# Shaping a minibinder against the putative hydrolase COD11_14315

The target was the bacterial putative metal-dependent hydrolase COD11_14315, or possibly one domain of it.

Target sequence: MRKSLQYPIGEFKEPKQVSLKEIEGWIEDIENTPEQLKLALEGLSEPLLDTSYRPGGWTVRQVVHHLADSHMNSYIRFKLALTEDRPTIKAYDEKTWAAFPDTKLPLSISINLLESLHERWVYLLKSMSMSDFEKTFFHPETNKEISLSTNVALYSWHGKHHIEHIKLVRVH

Starting minibinder: QKSEEEMFSPKTREEWKAFFRAKAKEEAEKKSGKMSYVEFLMSQFLPDKDPDTVTVEDLVNDDEAIRDIAILLR

This is the structural model for those sequences.
Amino acid sequence: MRKSLQYPIGEFKEPKQVSLKEIEGWIEDIENTPEQLKLALEGLSEPLLDTSYRPGGWTVRQVVHHLADSHMNSYIRFKLALTEDRPTIKAYDEKTWAAFPDTKLPLSISINLLESLHERWVYLLKSMSMSDFEKTFFHPETNKEISLSTNVALYSWHGKHHIEHIKLVRVH
Amino acid sequence: QKSEEEMFSPKTREEWKAFFRAKAKEEAEKKSGKMSYVEFLMSQFLPDKDPDTVTVEDLVNDDEAIRDIAILLR
């Protein structure tokens, strides 16, 4: 292909690619999420749990239960992509789920769920090869294939993002 | 049928922009030698952009890319 003739020796640029090393760092972030969540919640009074970090946002209680909802869905998407060829996953209505009556339950219920879920999830992720991380699922709302490596990257941040929102409530 | 607010939920469009700008600044300051988180996401959500010239501003100003990330991260 003429592409190689346009990149003289010493100036060849390869396409950027994620390595297993970067993925392992993102897995570590996912592994740490339940403990980091518990640390962020330490000492918050019951009234603060029902406070939003900003106008129009979710309360701390809603955020904690949402993390469990979201991470259950994500865990299932990994197993679907590992067992089916490019499966179509089920999108869910996260706003309506966060308004269901079970989101009024004590935080410990979803914290315990997250601890067990993340233990299984991280164990699964650590067992996967690079070829496994290249498998995809199809998201019907985005109309795009999403690789499992991309989904790990997204969920390494998802917990950190919500934990930072929780921390904003205690400062204010 | 979906409103702009529904498309970008749980954040607003401006909150997504602020987040990615802050993350890109943090990563530029670290000099890790690894592919950055923001750089990887741009490669996945802006595949038609030249990886040598793409910036975080291209990401935050691409409504489709930010909408897709928001949907995937809800």

All structures and outcomes described here were predicted by computation, and none was measured in an experiment.

## Helix 2 and its flanking loops

Step 1 changed the binder from F to G at position 19, in helix 2, and from M to K at position 35, in a loop. The modelled interface deteriorated, so the starting design remained the incumbent, the best so far. F19 had rested against target W157, which glycine hardly reached. M35 had contacted target K16, Q17 and E22, whereas lysine found no lasting partner. Either loss could have been responsible.

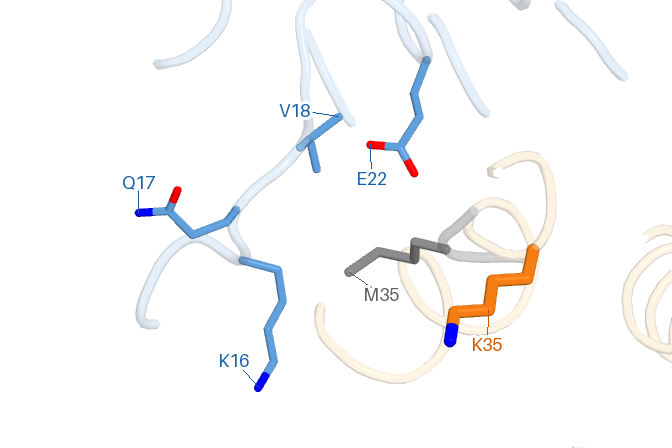
M to K at binder position 35, with the old side chain gray, the new one orange, and target K16, Q17, V18 and E22 blue. Here and below, any dashes link polar atoms that lie close in one sampled model; the text follows the consensus of the predictions, so the two can differ.

Step 2, K to F at loop position 11, raised computed binding and gave a new incumbent. Lysine had touched target H161 and hydrogen-bonded to H165. Phenylalanine gave up that bond but lay against target H161, H162 and H165, suggesting that these histidines suited a flat ring more than a flexible, charged chain.

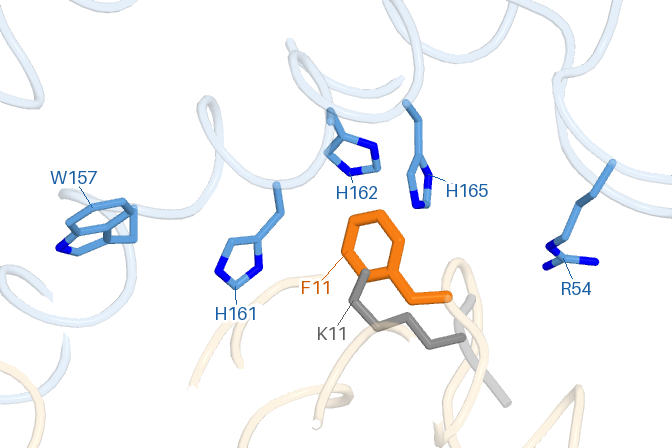
K to F at binder position 11, beside target H161, H162 and H165.

Step 3 made E to Q substitutions at positions 5 and 15, in helices 1 and 2. The variant was inferior by the score and was dropped. Residue 5 only grazed the target in either form. Binder E15, however, had hydrogen-bonded to target Y53 and formed a salt bridge with R54. Neutral glutamine kept neither, which made position 15 the likelier cause.

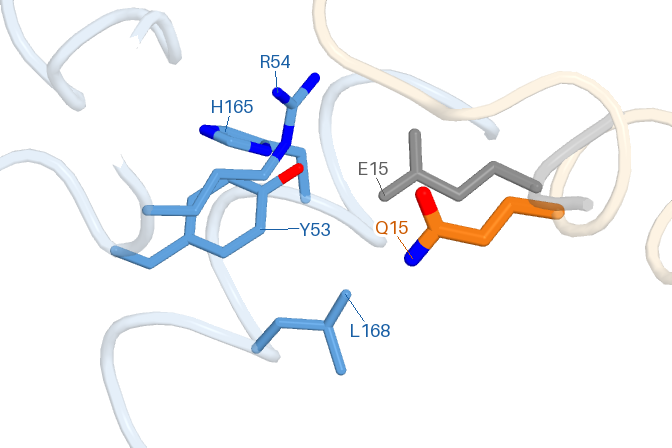
E to Q at binder position 15, near target Y53, R54 and L168.

Step 4 tried E to L at position 15 alone. Computed binding went down sharply, and the incumbent stayed. Leucine touched target H165 but could not reproduce the polar bonds to Y53 and R54, and binder S9 and P10 also lost contacts. The glutamate may therefore have helped position the preceding loop.

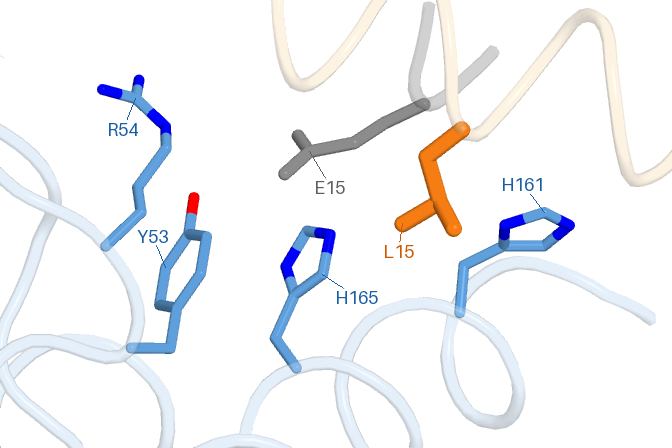
E to L at binder position 15, with target Y53, R54 and H165.

## Helix 3 and the binder's C-terminal end

With step 5, F to W at position 45 in helix 3, the modelled interface deteriorated, so phenylalanine was retained. It had spanned target T150 and L154, while tryptophan met only T150. Binder M35 and Y37 lost contacts too, as if the larger ring had nudged the helix.

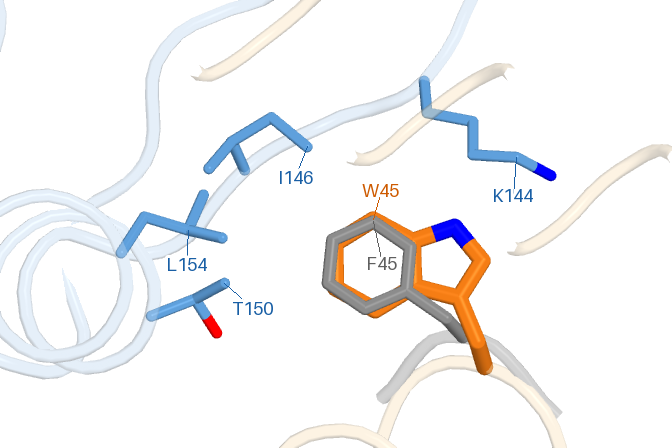
F to W at binder position 45, near target T150 and L154.

Step 6 combined K to V at position 23, in helix 2, with L to M at position 73, in helix 5. The pair was superior by the score and was carried forward. Lysine had lacked a stable partner, whereas valine placed a nonpolar surface against target W157. Methionine preserved leucine's contacts with target L154 and H158, though not those with S70 and Y155. Covering W157 was a plausible benefit, but neither substitution was tested alone.

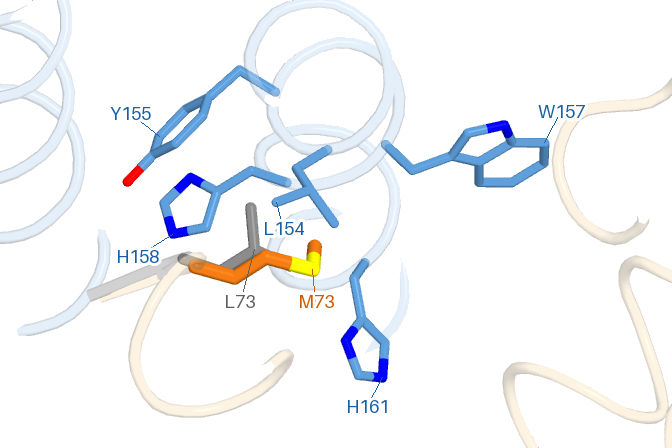
L to M at binder position 73, among target L154, Y155, W157 and H158.

Step 7, R to K at position 74, the C-terminus, left computed binding essentially unchanged, and the incumbent kept arginine. Lysine maintained the salt bridge to target E94 and the backbone hydrogen bonds to S70, Y92 and Y155. Arginine's additional bridge to target E141 was lost, apparently at little cost.

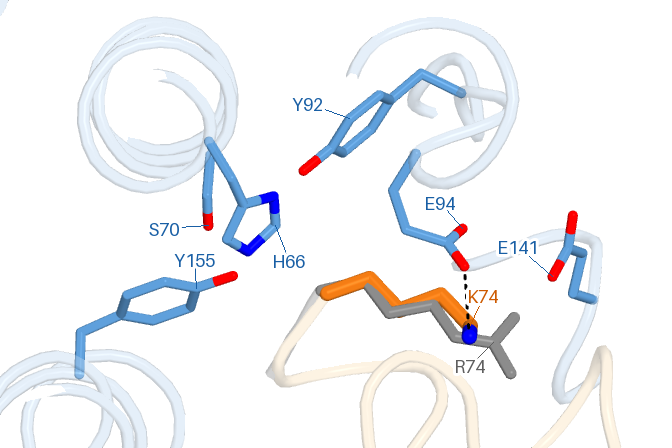
R to K at binder position 74, with target S70, Y92, E94 and E141.

Step 8 introduced K to Y at loop position 34 and Y to I at position 37, in helix 3. Computed binding fell, and neither was kept. Residue 34 still met target K21 and added E22, while residue 37 still met target A153 and W157 and added W26. These contacts did not explain the decline.

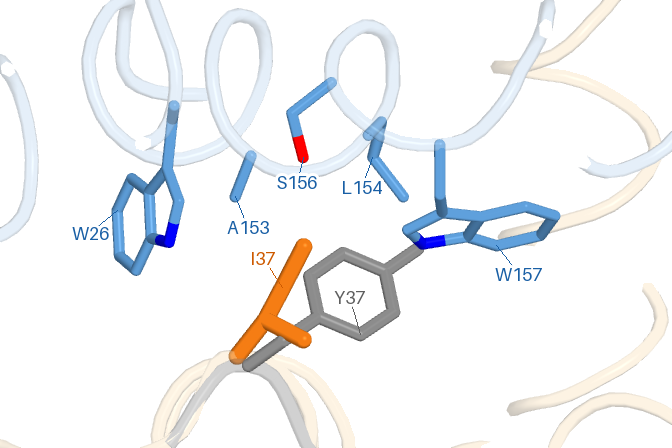
Y to I at binder position 37, beside target W26, A153 and W157.

## The target's histidines and charged residues

Step 9 paired F to Y at position 11 with M to L at position 73. The result was far inferior by the score and was discarded. Tyrosine stayed against the target histidines, hydrogen-bonded to H162 and reached Y53, while leucine regained target Y155. Burying a hydroxyl can cost more than its hydrogen bond returns, but the contacts gave no clear cause.

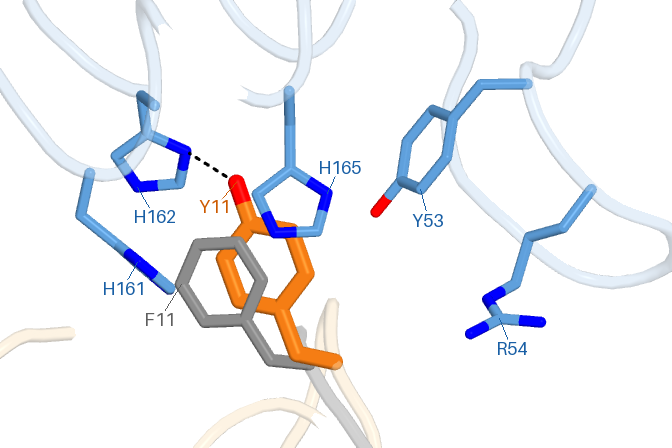
F to Y at binder position 11, with target Y53, H161, H162 and H165.

In step 10, E to Q at position 15 accompanied E to R at position 64, in helix 5. The modelled interface deteriorated greatly, so both glutamates stayed. Glutamine again lost the bonds to target Y53 and R54, and arginine could not replace the salt bridge to the positively charged target K144. Both losses probably contributed.

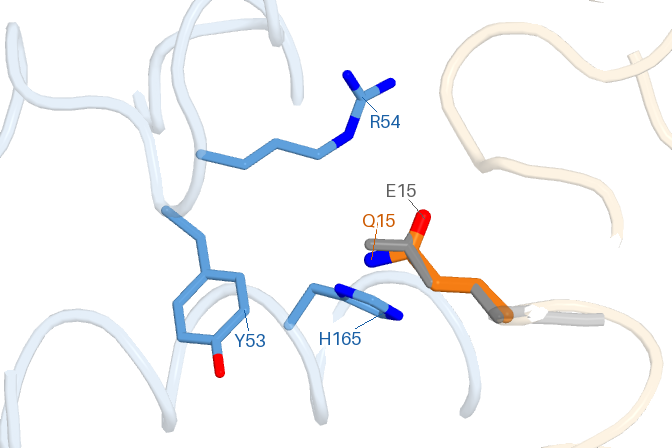
E to Q at binder position 15, alongside target Y53, R54 and H165.

Step 11 brought I to L at position 71, in helix 5, and R to F at position 74. Computed binding dropped steeply, leaving the incumbent in place. Leucine held target E141 and T142 but lost H139. Phenylalanine lay against target H66, E94 and H162, forfeiting the salt bridges and the backbone bonds to S70 and Y155. The new packing seemingly could not compensate.

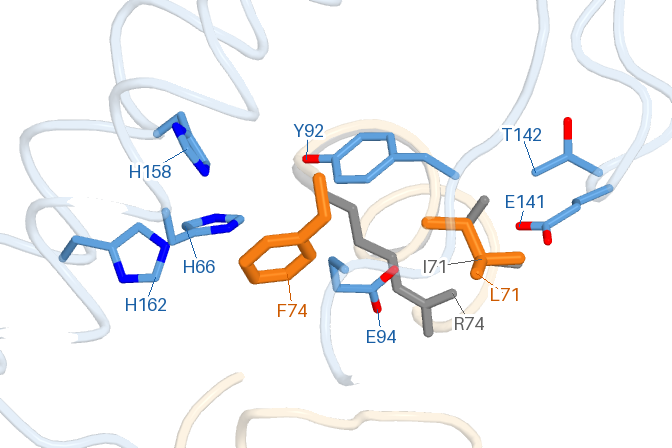
R to F at binder position 74 and I to L at position 71, near target H66, E94, E141 and T142.

## Aromatic packing and polar contacts across the site

Step 12 tested Y to Q at position 37 with M to L at position 73. This variant proved inferior by the score and was set aside. Glutamine stayed beside target W157, reached W26, and hydrogen-bonded to S156, W157 and the backbone of A153. Leucine again added target Y155. An amide may have suited this largely nonpolar patch poorly, although the leucine, also present in step 9, could equally have been responsible.

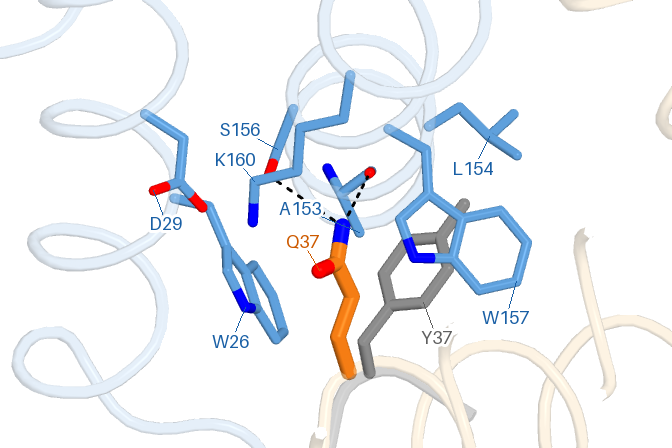
Y to Q at binder position 37, among target W26, A153, S156 and W157.

Step 13 joined Y to F at position 37 with R to K at position 74. The modelled interface improved, and both entered the incumbent. Phenylalanine retained target A153 and W157 and added L154, while lysine kept the bridge to target E94. Because the lysine alone had made no appreciable difference in step 7, the gain probably came from removing the hydroxyl at position 37, leaving a ring better matched to its nonpolar surroundings.

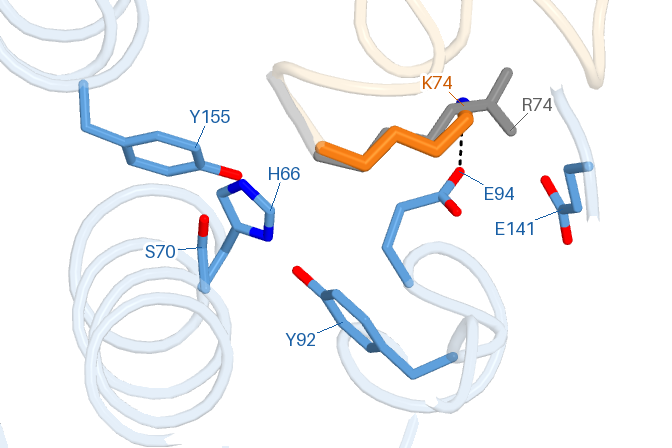
R to K at binder position 74, near target Y92, E94, E141 and Y155.

Step 14 made the substitutions E to D at position 15 and K to F at position 74. Computed binding went down markedly, and both were rejected. Aspartate kept the hydrogen bond to target Y53 but lost the bridge to R54, perhaps because it was too short. Phenylalanine preserved the backbone bonds this time, yet had no charge to pair with target E94. The effects of these losses could not be separated.

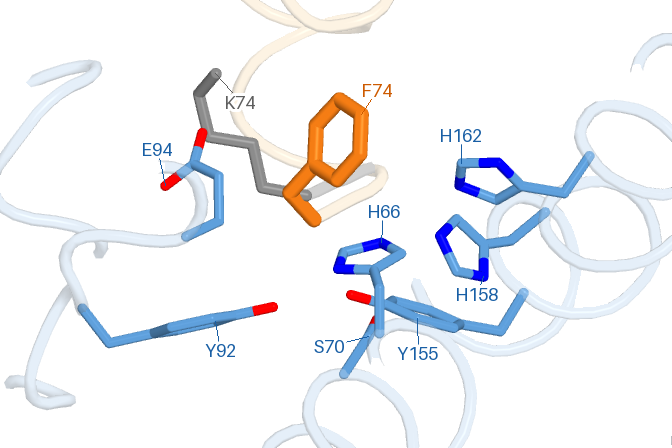
K to F at binder position 74, beside target H66, E94 and H162.

Step 15 coupled E to V at position 26, in helix 2, with F to Y at position 40, in helix 3. It was about level by the score, so the incumbent stood. Valine lost a marginal contact with target W157. Tyrosine kept the ring's packing and added hydrogen bonds to target S149 and T150, but binder Q44 lost its own bond to T150, and binder P51 and D52 also lost contacts. Gains and losses may have cancelled.

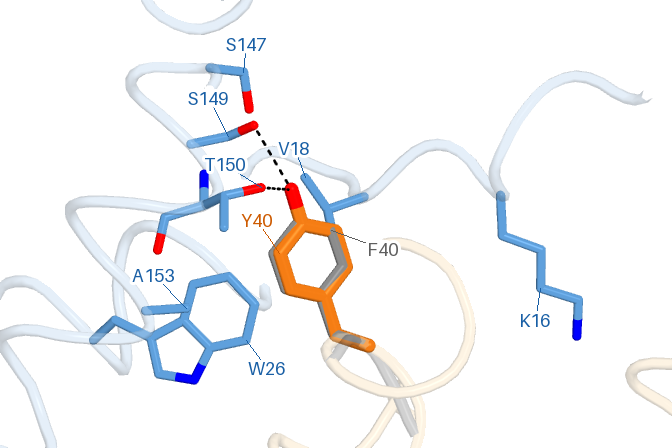
F to Y at binder position 40, with target V18, W26, S149 and T150.

## The whole interface

The best design came from step 13 and was far superior to the start by the score. It carried K to F at position 11, K to V at position 23, Y to F at position 37, L to M at position 73 and R to K at position 74.

Final minibinder: QKSEEEMFSPFTREEWKAFFRAVAKEEAEKKSGKMSFVEFLMSQFLPDKDPDTVTVEDLVNDDEAIRDIAILMK

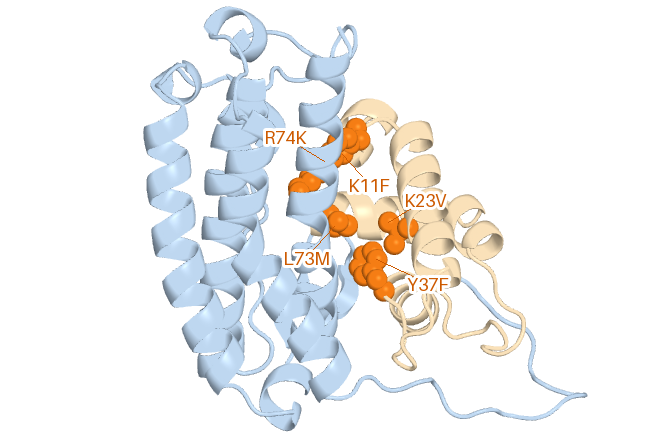
The final complex, with the target pale blue, the binder pale orange and side chains that differ from the start as orange spheres.

The predictions favored phenylalanine at binder position 11, against the target histidines, and at position 37, against target A153, L154 and W157. Binder V23 and M73, favored as a pair, joined F19 around target W157. Position 45 did better with phenylalanine than with tryptophan, whereas position 40 appeared to accept phenylalanine or tyrosine.

Among polar positions, they favored glutamate at binder position 15 for target Y53 and R54, and lysine or arginine at position 74 for target E94. Glutamate at position 64, facing target K144, also seemed worth keeping, though it was never varied alone.

The predictions argued against replacing binder E15 and, with less certainty because the substitutions came in pairs, against glycine at 19, lysine at 35, isoleucine or glutamine at 37, tyrosine at 11 and phenylalanine at 74. Overall, they favored well-fitted nonpolar side chains with the main salt bridges intact, and extra hydrogen bonds were no guarantee of a better modelled interface.